# Side-chain swaps in a minibinder against YigI

The target is the medium/long-chain acyl-CoA thioesterase YigI from unclassified Planctomycetota.

Target sequence: MSPDPAPLSSFNQHLGFEVEDREDGTSLVRLPEGHNLRNELGVVHGGVAMALLDSAMGRTAVRSLEPGARAATVQFSVQFLAPAEGRLTASARVARAGRSIAFMEGECIRDDGVVVARAHGTWAVRRPESA

Starting binder: SYFDDEDFLLMEEFLREEAEVELRDRGQAAGAPPDAPPPEEEVERLAAVLQREDRRILLQVTPEQADRYFGGADRRRR

Modelled complex:
């Protein structure tokens, strides 16, 4: 894909996240294999999955809207379902959307298909005037 | 509130679906088959809890608070 996607935030770059903007309007956000961000108990830090999910849901929300529209996280919750290991991929979809609101769902999965975490949440939407 | 009545109706539908997902996940952890539907009464009960909590959050988002999310009118540019 030749078009330049929006640059990753400094936060995502620091964590080593990689973004794939898909033609269907969704975005995948990945933690590459070998980026082992573990807590003191030796498991991948839960905040990693949360950050992947927030990035995937937020980017997908913005991309689902007309040019110039913006979206901001109001809240989301995360359910941790399985141990995070290896490469992680977060994906998201728009579950419902209105004029000023978008409801997002996301999943963070391992390469073997195991769902590590699932999220759902609410984004406030600001649409461009007369656009 | 920044959100209107249609937004709240969308929230209610969304959270009923999320309640079903959560109850299916709980059932699978307890050994239920992955396709087993959760009992309707339990879905309604969890959905009501989620909807009440999110309604409270969304009602507190004022137009002024939404402006801060999006940078709002910037007095420095007047």
């Amino acid at each position: 894909m030749s078009p330049d996607p929006a640059p990753l935030s400094s936060f995502n770059q620091h964590l080593g996240f990689e973004v794939e903007d898909r033609e269907d309007g969704t975005s995948l956000v990945r933690l590459p294999e070998g980026h082992n961000l573990r807590n003191e108990l030796g498991v991948v830090h839960g905040g990693v999955a949360m950050a992947l999910l927030d990035s995937a849901m937020g980017r997908t929300a913005v991309r689902s809207l007309e040019p110039g529209a913006r979206a901001a996280t109001v809240q989301f919750s995360v359910q941790f379902l399985a141990p995070a290991e290896g490469r992680l991929t977060a994906s998201a979809r728009v579950a419902r959307a209105g004029r000023s609101i978008a409801f997002m769902e996301g999943e963070c999965i391992r390469d073997d298909g195991v769902v590590v975490a699932r999220a759902h949440g609410t984004w406030a939407v600001r649409r461009p005037e007369s656009a | 509130s920044y959100f209107d009545d249609e937004d709240f109706l969308l929230m209610e539908e969304f959270l009923r679906e999320e309640a079903e997902v959560e109850l299916r996940d709980r059932g699978q952890a307890a050994g239920a088959p992955p396709d087993a539907p959760p009992p309707e009464e339990e879905v309604e009960r969890l959905a009501a809890v989620l909807q009440r909590e999110d309604r409270r959050i969304l009602l507190q988002v004022t137009p002024e608070q939404a402006d801060r999310y999006f940078g709002g009118a910037d007095r420095r540019r007047r």

Every structure and every effect on binding here is a computed prediction, not a measurement.

## 1. Phe3Leu

Binder Phe3 sits in a loop, resting against target Ser100, Ile101 and Ala124. Leucine is predicted to impair binding severely, so the starting design remains the incumbent. The candidate cannot be placed reliably on the target, which suggests that this patch needs the broad face of a ring.

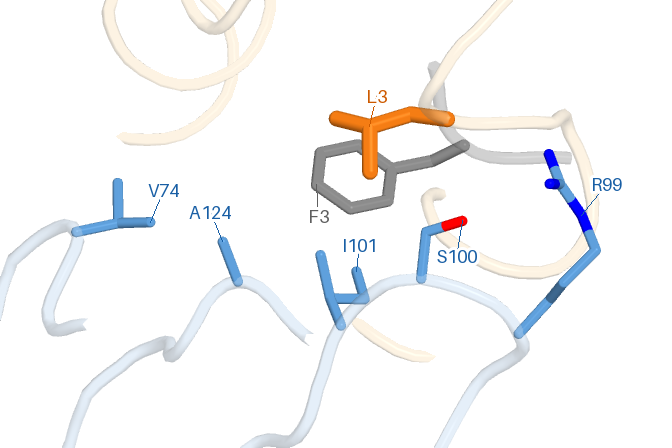
Phe3Leu, with the old side chain gray, the new one orange, and target residues including Ser100, Ile101 and Ala124 blue. These views use one predicted model apiece and draw its polar contacts as dashes; the description keeps to bonds found in a majority of the models.

## 2. Phe3Tyr

This swap adds a hydroxyl to the binder ring that touches target Ser100, Ile101 and Ala124. Predicted affinity is lower, and the incumbent stays. Tyr3 keeps Ser100 and Ile101 but loses Ala124. Elsewhere, binder Leu58 reaches target Ile101, and binder Glu13 stops packing against target Arg96. The hydroxyl probably nudges the ring out of a snug, nonpolar seat.

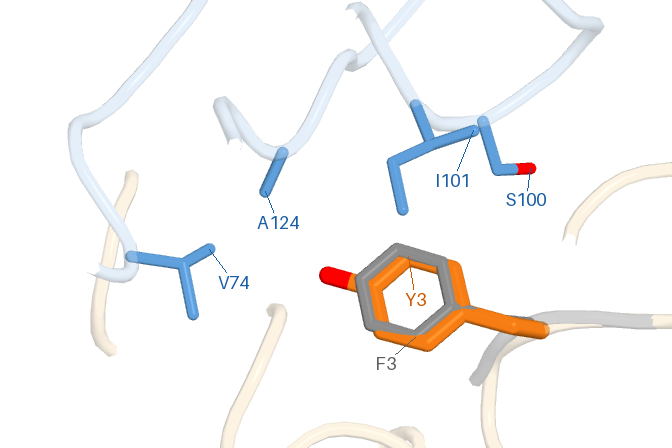
Phe3Tyr beside target Val74, Ser100, Ile101 and Ala124.

## 3. Asp7Leu + Glu13Ile + Asp67Glu + Phe70Ile

In binder helix 1, Asp7 touches target Ile101 and Glu13 forms a salt bridge with target Arg96. In helix 3, Asp67 pairs with target Arg126, while Phe70 spans two target strands, Arg70 to Ala72 and Ala124 to Arg126. The calculation strongly disfavors this candidate, and no dependable pose emerges. Losing the well-connected Phe70 ring is a plausible cause, though the swaps cannot be separated.

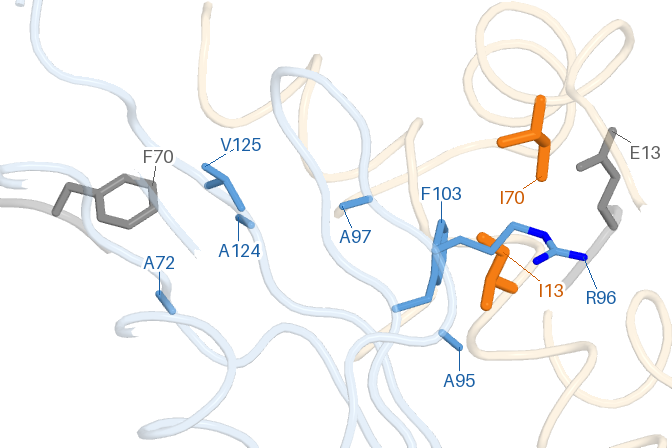
Phe70Ile and Glu13Ile overlaid on the incumbent's pose, near target Ala72, Arg96 and Ala124.

## 4. Leu10Phe + Phe14Val + Glu17Ala + Glu18Gln

These swaps run along binder helix 1. Leu10 and Phe14 share target Phe103, and Phe14 also meets target Ala95, Glu105 and His120. Glu17 pairs with target Arg96, and Glu18 lies against target Glu105 and His120. The candidate is a far poorer predicted binder, with no trustworthy placement. Valine may leave a hollow where Phe14 covers the sheet, but any of the swaps could contribute.

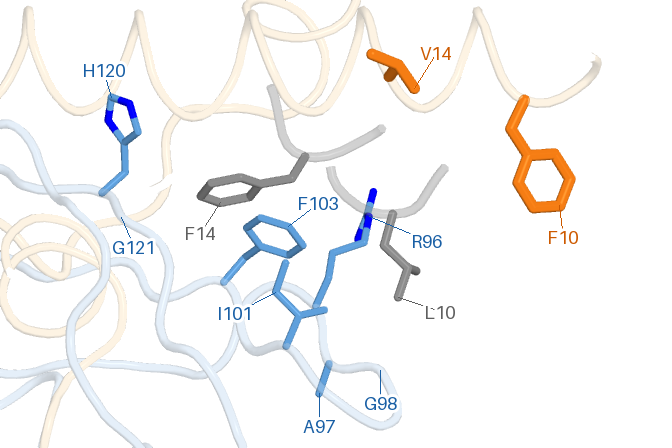
Phe14Val and Leu10Phe superimposed on the incumbent's pose, with target Arg96, Phe103 and His120.

## 5. Phe70Tyr

Binder Phe70 lies across target Arg70 to Ala72 and Ala124 to Arg126, and its backbone hydrogen-bonds to target Arg70. With tyrosine, the design is predicted to bind much more weakly. Tyr70 gains hydrogen bonds to the backbone of target Ala124 and Val125 but loses its hold on Arg70. Accommodating the hydroxyl seems to displace the residue, at a cost the new bonds do not repay.

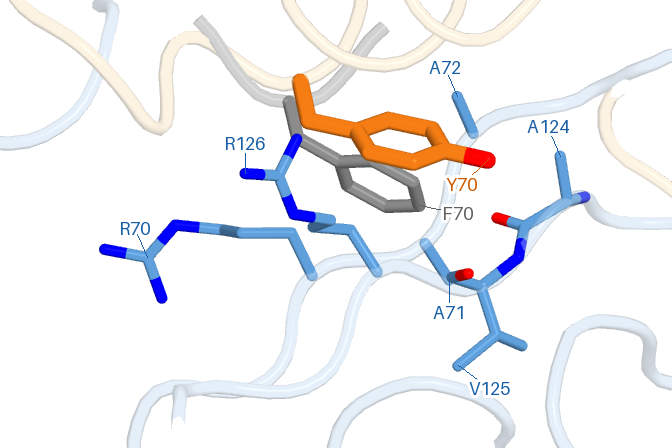
Phe70Tyr among target Arg70, Ala124 and Val125, with the old binder laid onto the new pose.

## 6. Tyr2Asn + Glu13Asp + Glu17Ala + Ala66Gly

Binder loop residue Tyr2 touches target Ser100 and hydrogen-bonds to target Arg126 and the Val125 backbone. Binder Glu13 and Glu17 both pair with target Arg96, while Ala66 in helix 3 grazes target Arg126. Predicted affinity is far lower. The pose is too uncertain to read; weakening the loop's grip and the Arg96 pairing together may be more than the interface tolerates.

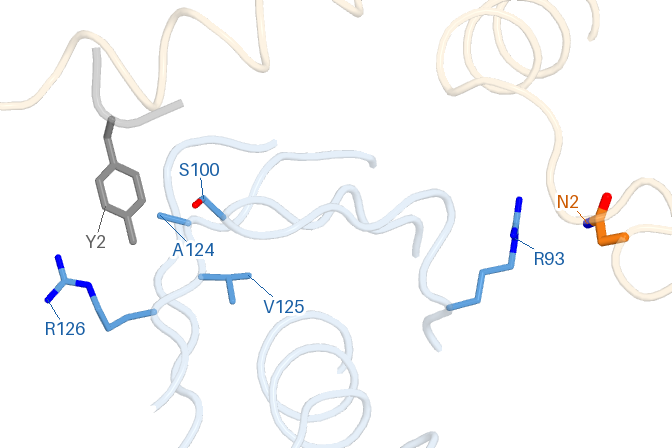
Tyr2Asn placed on the incumbent's pose, beside target Ser100, Val125 and Arg126.

## 7. Asp7Ser + Leu10Val + Met11Pro + Phe70Tyr

Binder Asp7 contacts target Ile101, Leu10 and Met11 contact target Phe103, and Phe70 covers the strands around target Ala72 and Ala124. This set is heavily disfavored by the calculation and yields no convincing complex. Phe70Tyr is already damaging alone, and proline probably adds to the harm by disrupting helix 1.

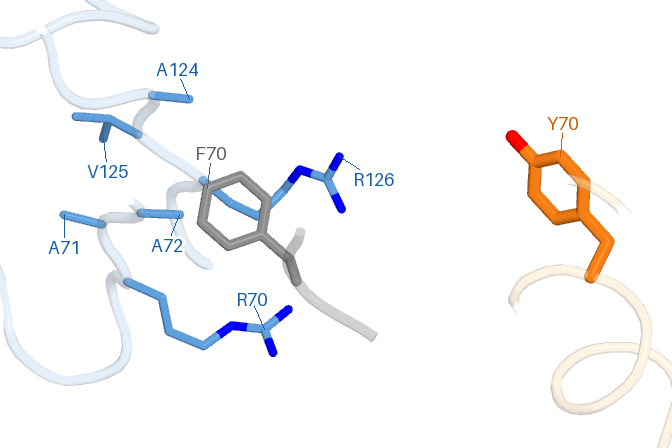
Phe70Tyr overlaid on the incumbent's pose, with target Arg70, Ala72, Ala124 and Arg126.

## 8. Glu13Leu

Binder Glu13 both leans against target Arg96 and pairs with its charge. Leucine leaves predicted affinity essentially unchanged, and the swap is not kept. Leu13 still touches Arg96, so the salt bridge appears dispensable, perhaps because nonpolar contact compensates and binder Glu17 also supplies a counter-charge.

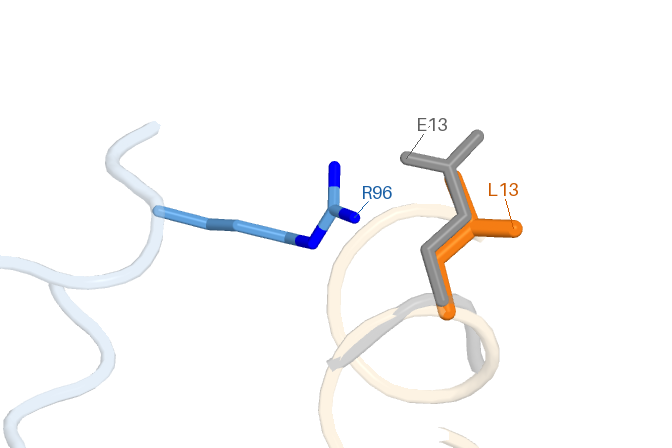
Glu13Leu next to target Arg96.

## 9. Phe3Asp

An acid replaces the binder ring that meets target Ser100, Ile101 and Ala124. The swap is predicted to impair binding greatly, and the binder finds no reliable position. A short, charged side chain is presumably costly to bury here. Leucine, tyrosine and aspartate all fall short, pointing to a preference for a plain aromatic ring.

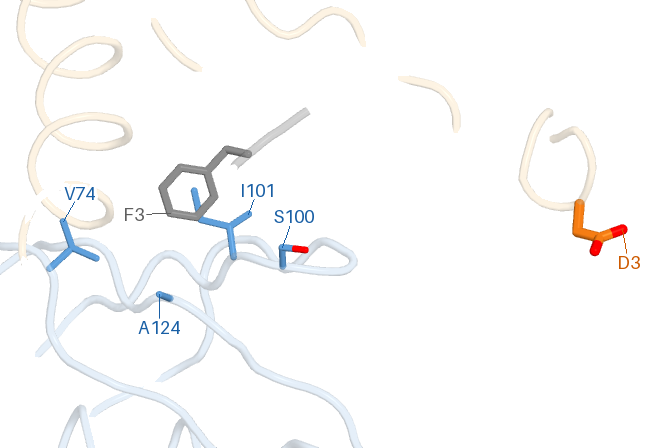
Phe3Asp superimposed on the incumbent's pose, near target Ser100, Ile101 and Ala124.

## 10. Ala29Leu

Binder Ala29, far along helix 1, makes no consistent contact with the target. The leucine candidate is predicted to bind more tightly and becomes the incumbent. Leu29 reaches target Leu81, binder Asp25 settles against the same residue, and binder Asp74 gains a salt bridge to target Arg70. The longer side chain likely extends the hydrophobic interface while leaving its anchors intact.

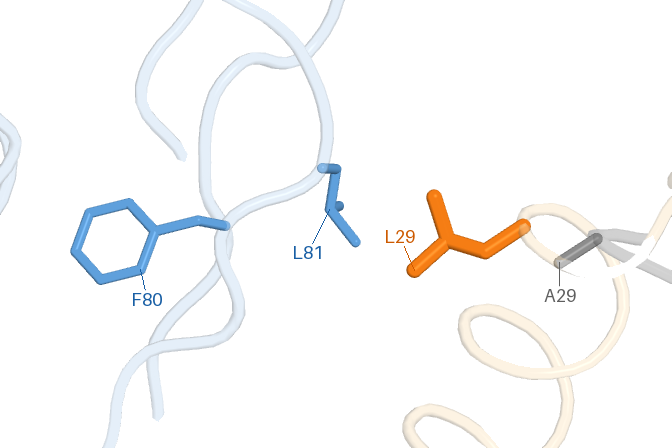
Ala29Leu beside target Phe80 and Leu81.

## 11. Phe3Leu + Leu29Pro + Ala66Ile + Asp67Ala

In the incumbent, Phe3 meets target Ser100, Ile101 and Ala124, and Leu29 meets target Leu81. Binder Ala66 brushes target Arg126, with which binder Asp67 pairs. The result is a much poorer predicted binder. Leu3 retains only Ile101, Pro29 leaves Leu81, the salt bridge disappears, and Ile66 makes only glancing contact. Binder Phe70 also loses target Ala124 and Val125. Gains elsewhere, such as binder Leu58 against target Thr122, apparently cannot offset several weakened anchors.

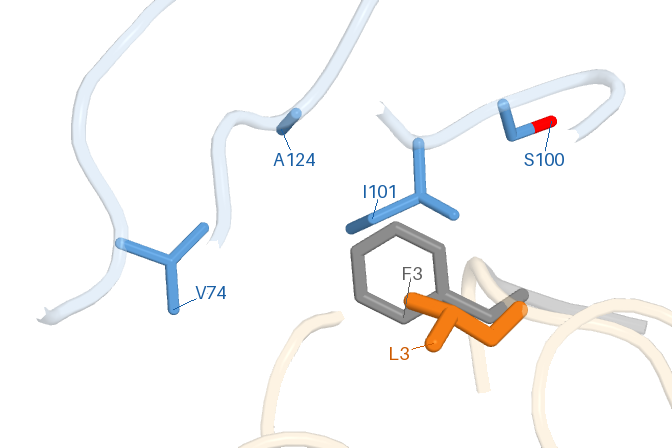
Phe3Leu with target Val74, Ser100, Ile101 and Ala124.

## 12. Asp7Ser + Glu18Thr + Val61Ile + Arg77Gln

Binder Asp7 touches target Ile101, and Glu18 sits against target Glu105 and His120. In the binder's loops, Val61 skims target Val74 and Arg77 has no lasting partner. Predicted affinity drops sharply. Without a credible pose, contacts cannot explain the drop, although serine and threonine are generally poor helix formers and might loosen helix 1.

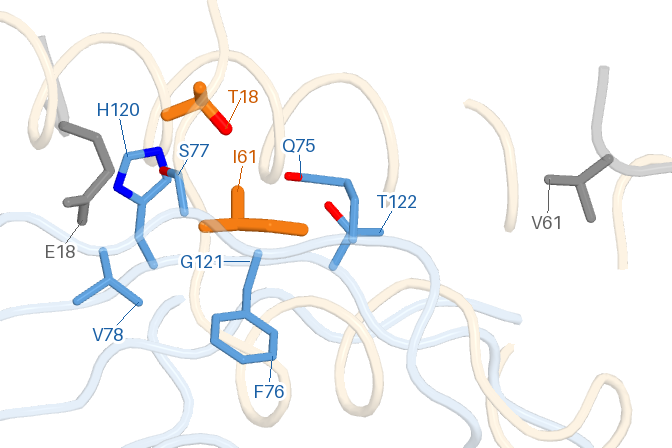
Glu18Thr and Val61Ile laid onto the incumbent's pose, near target Gln75, His120 and Thr122.

## 13. Glu13Phe

This swap puts a ring where binder Glu13 pairs with target Arg96. The candidate is predicted to bind far more weakly, and its placement is uncertain. Since leucine is tolerated here in the starting design, lost charge alone is an unlikely cause. The bulkier, rigid ring may not fit beside the arginine.

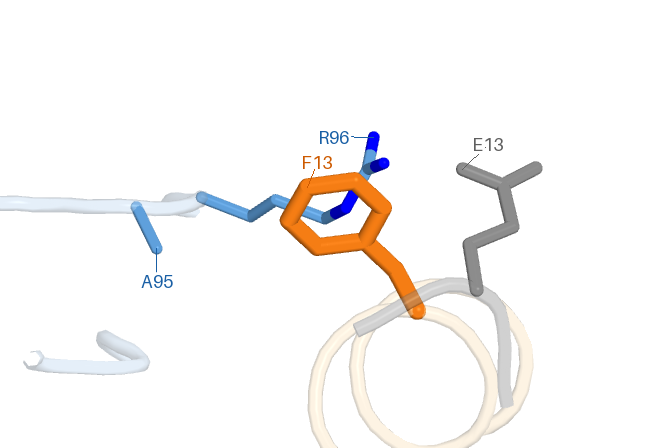
Glu13Phe overlaid on the incumbent's pose, beside target Ala95 and Arg96.

## 14. Asp25Glu

Binder Asp25 in helix 1 rests against target Leu81 and forms a salt bridge with target Arg118. Lengthening it by one carbon is predicted to impair binding. Glu25 keeps only faint contact with either partner, suggesting that reach matters here as well as charge.

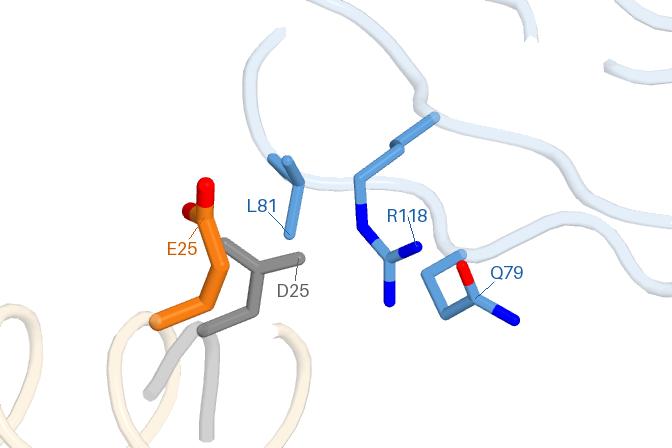
Asp25Glu with target Gln79, Leu81 and Arg118.

## 15. Phe14Tyr + Val61His + Asp67Gly + Asp74Val

Binder Phe14 covers target Ala95, Phe103 and His120, and Val61 grazes target Val74. Binder Asp67 and loop residue Asp74 pair with target Arg126 and Arg70, respectively. The calculation disfavors the candidate by a wide margin. The pose shifts: Tyr14 hydrogen-bonds to target Glu105 but leaves His120, and His61 presses against Val74. Both salt bridges vanish, and binder Asp25 loses target Leu81 and Arg118. These losses probably outweigh the gains, though no single swap can be blamed.

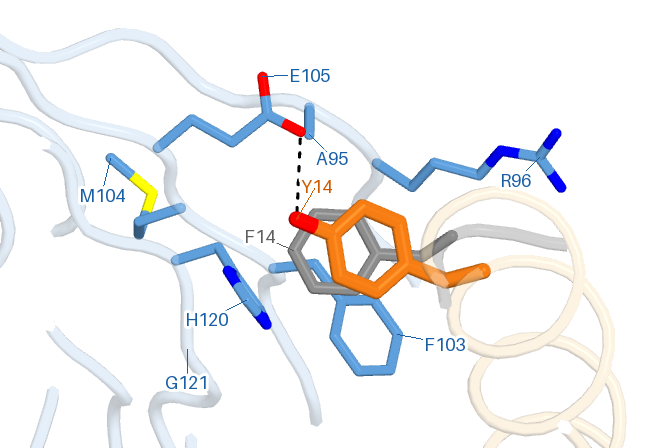
Phe14Tyr among target Ala95, Arg96, Phe103, Glu105 and His120.

## 16. Glu18Gln + Leu23Ala + Gln28Val + Gly72Asp

Binder Glu18 touches target His120 and holds its negative charge close to that of target Glu105. Leu23 and Gln28 in helix 1 and Gly72 in a binder loop have no regular target partners. Together the swaps are predicted to improve binding, and this candidate becomes the incumbent.

Gln18 now hydrogen-bonds to Glu105, and Asp72 forms salt bridges with target Arg70 and Arg126, while binder Asp74 gives up Arg70. Binder Glu22 gains hydrogen bonds to target Gln79 and His120. Ala23 and Val28 still make no steady contact. Relieved repulsion and new charge pairing are the likely reasons, but neither is tested alone.

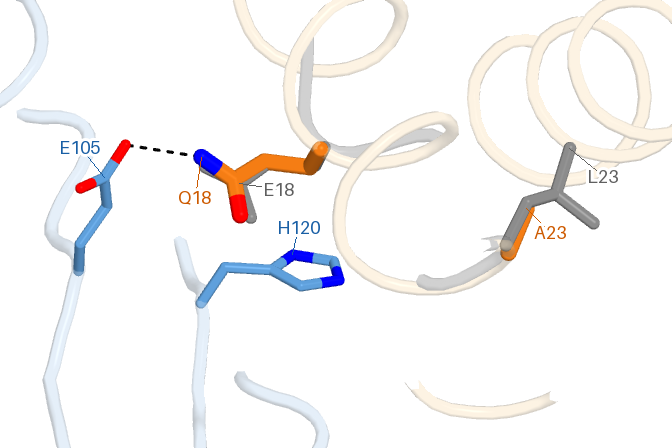
Glu18Gln and Leu23Ala with target Glu105 and His120.

## The final design

The last incumbent is the best overall and a far better predicted binder than the start. It carries Glu18Gln + Leu23Ala + Gln28Val + Ala29Leu + Gly72Asp.

Final binder: SYFDDEDFLLMEEFLREQAEVEARDRGVLAGAPPDAPPPEEEVERLAAVLQREDRRILLQVTPEQADRYFGDADRRRR

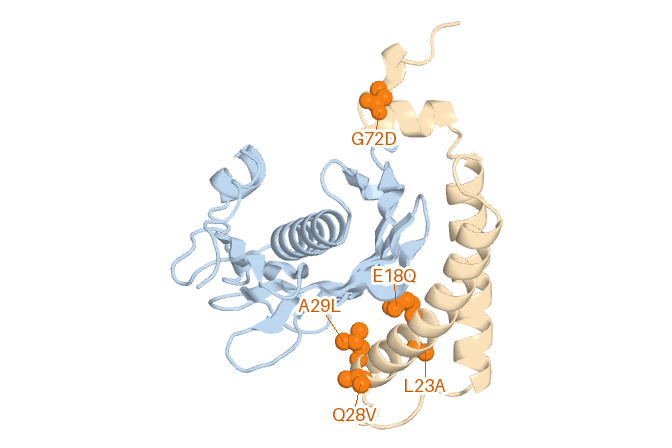
The whole final complex, with the target pale blue, the binder pale orange, and side chains that differ from the start as orange spheres.

## What this target wants from a binder

The predictions favor plain aromatic rings on the target's sheet: binder Phe3 against target Ile101 and Ala124, and binder Phe70 across the strands bearing target Ala72 and Val125. Binder Leu10, Met11 and Phe14 form a nonpolar cluster on target Phe103, though they are only varied in combination. Leucine at binder position 29 extends the interface to target Leu81.

Around this core, the calculation favors well-matched polar groups, including the short Asp25 facing target Arg118. The best design also places acids at binder positions 67 and 72 near target Arg126 and Arg70, an acid at 17 near target Arg96, and a neutral amide at 18 beside target Glu105, although their separate contributions are unresolved. Binder position 13 accepts glutamate or leucine.

The predictions argue against adding a hydroxyl to binder Phe3 or Phe70, shrinking or charging Phe3, placing a ring at 13, or lengthening Asp25. Prolines in helix 1 and an acid facing target Glu105 also look best avoided, on the weaker evidence of combined swaps.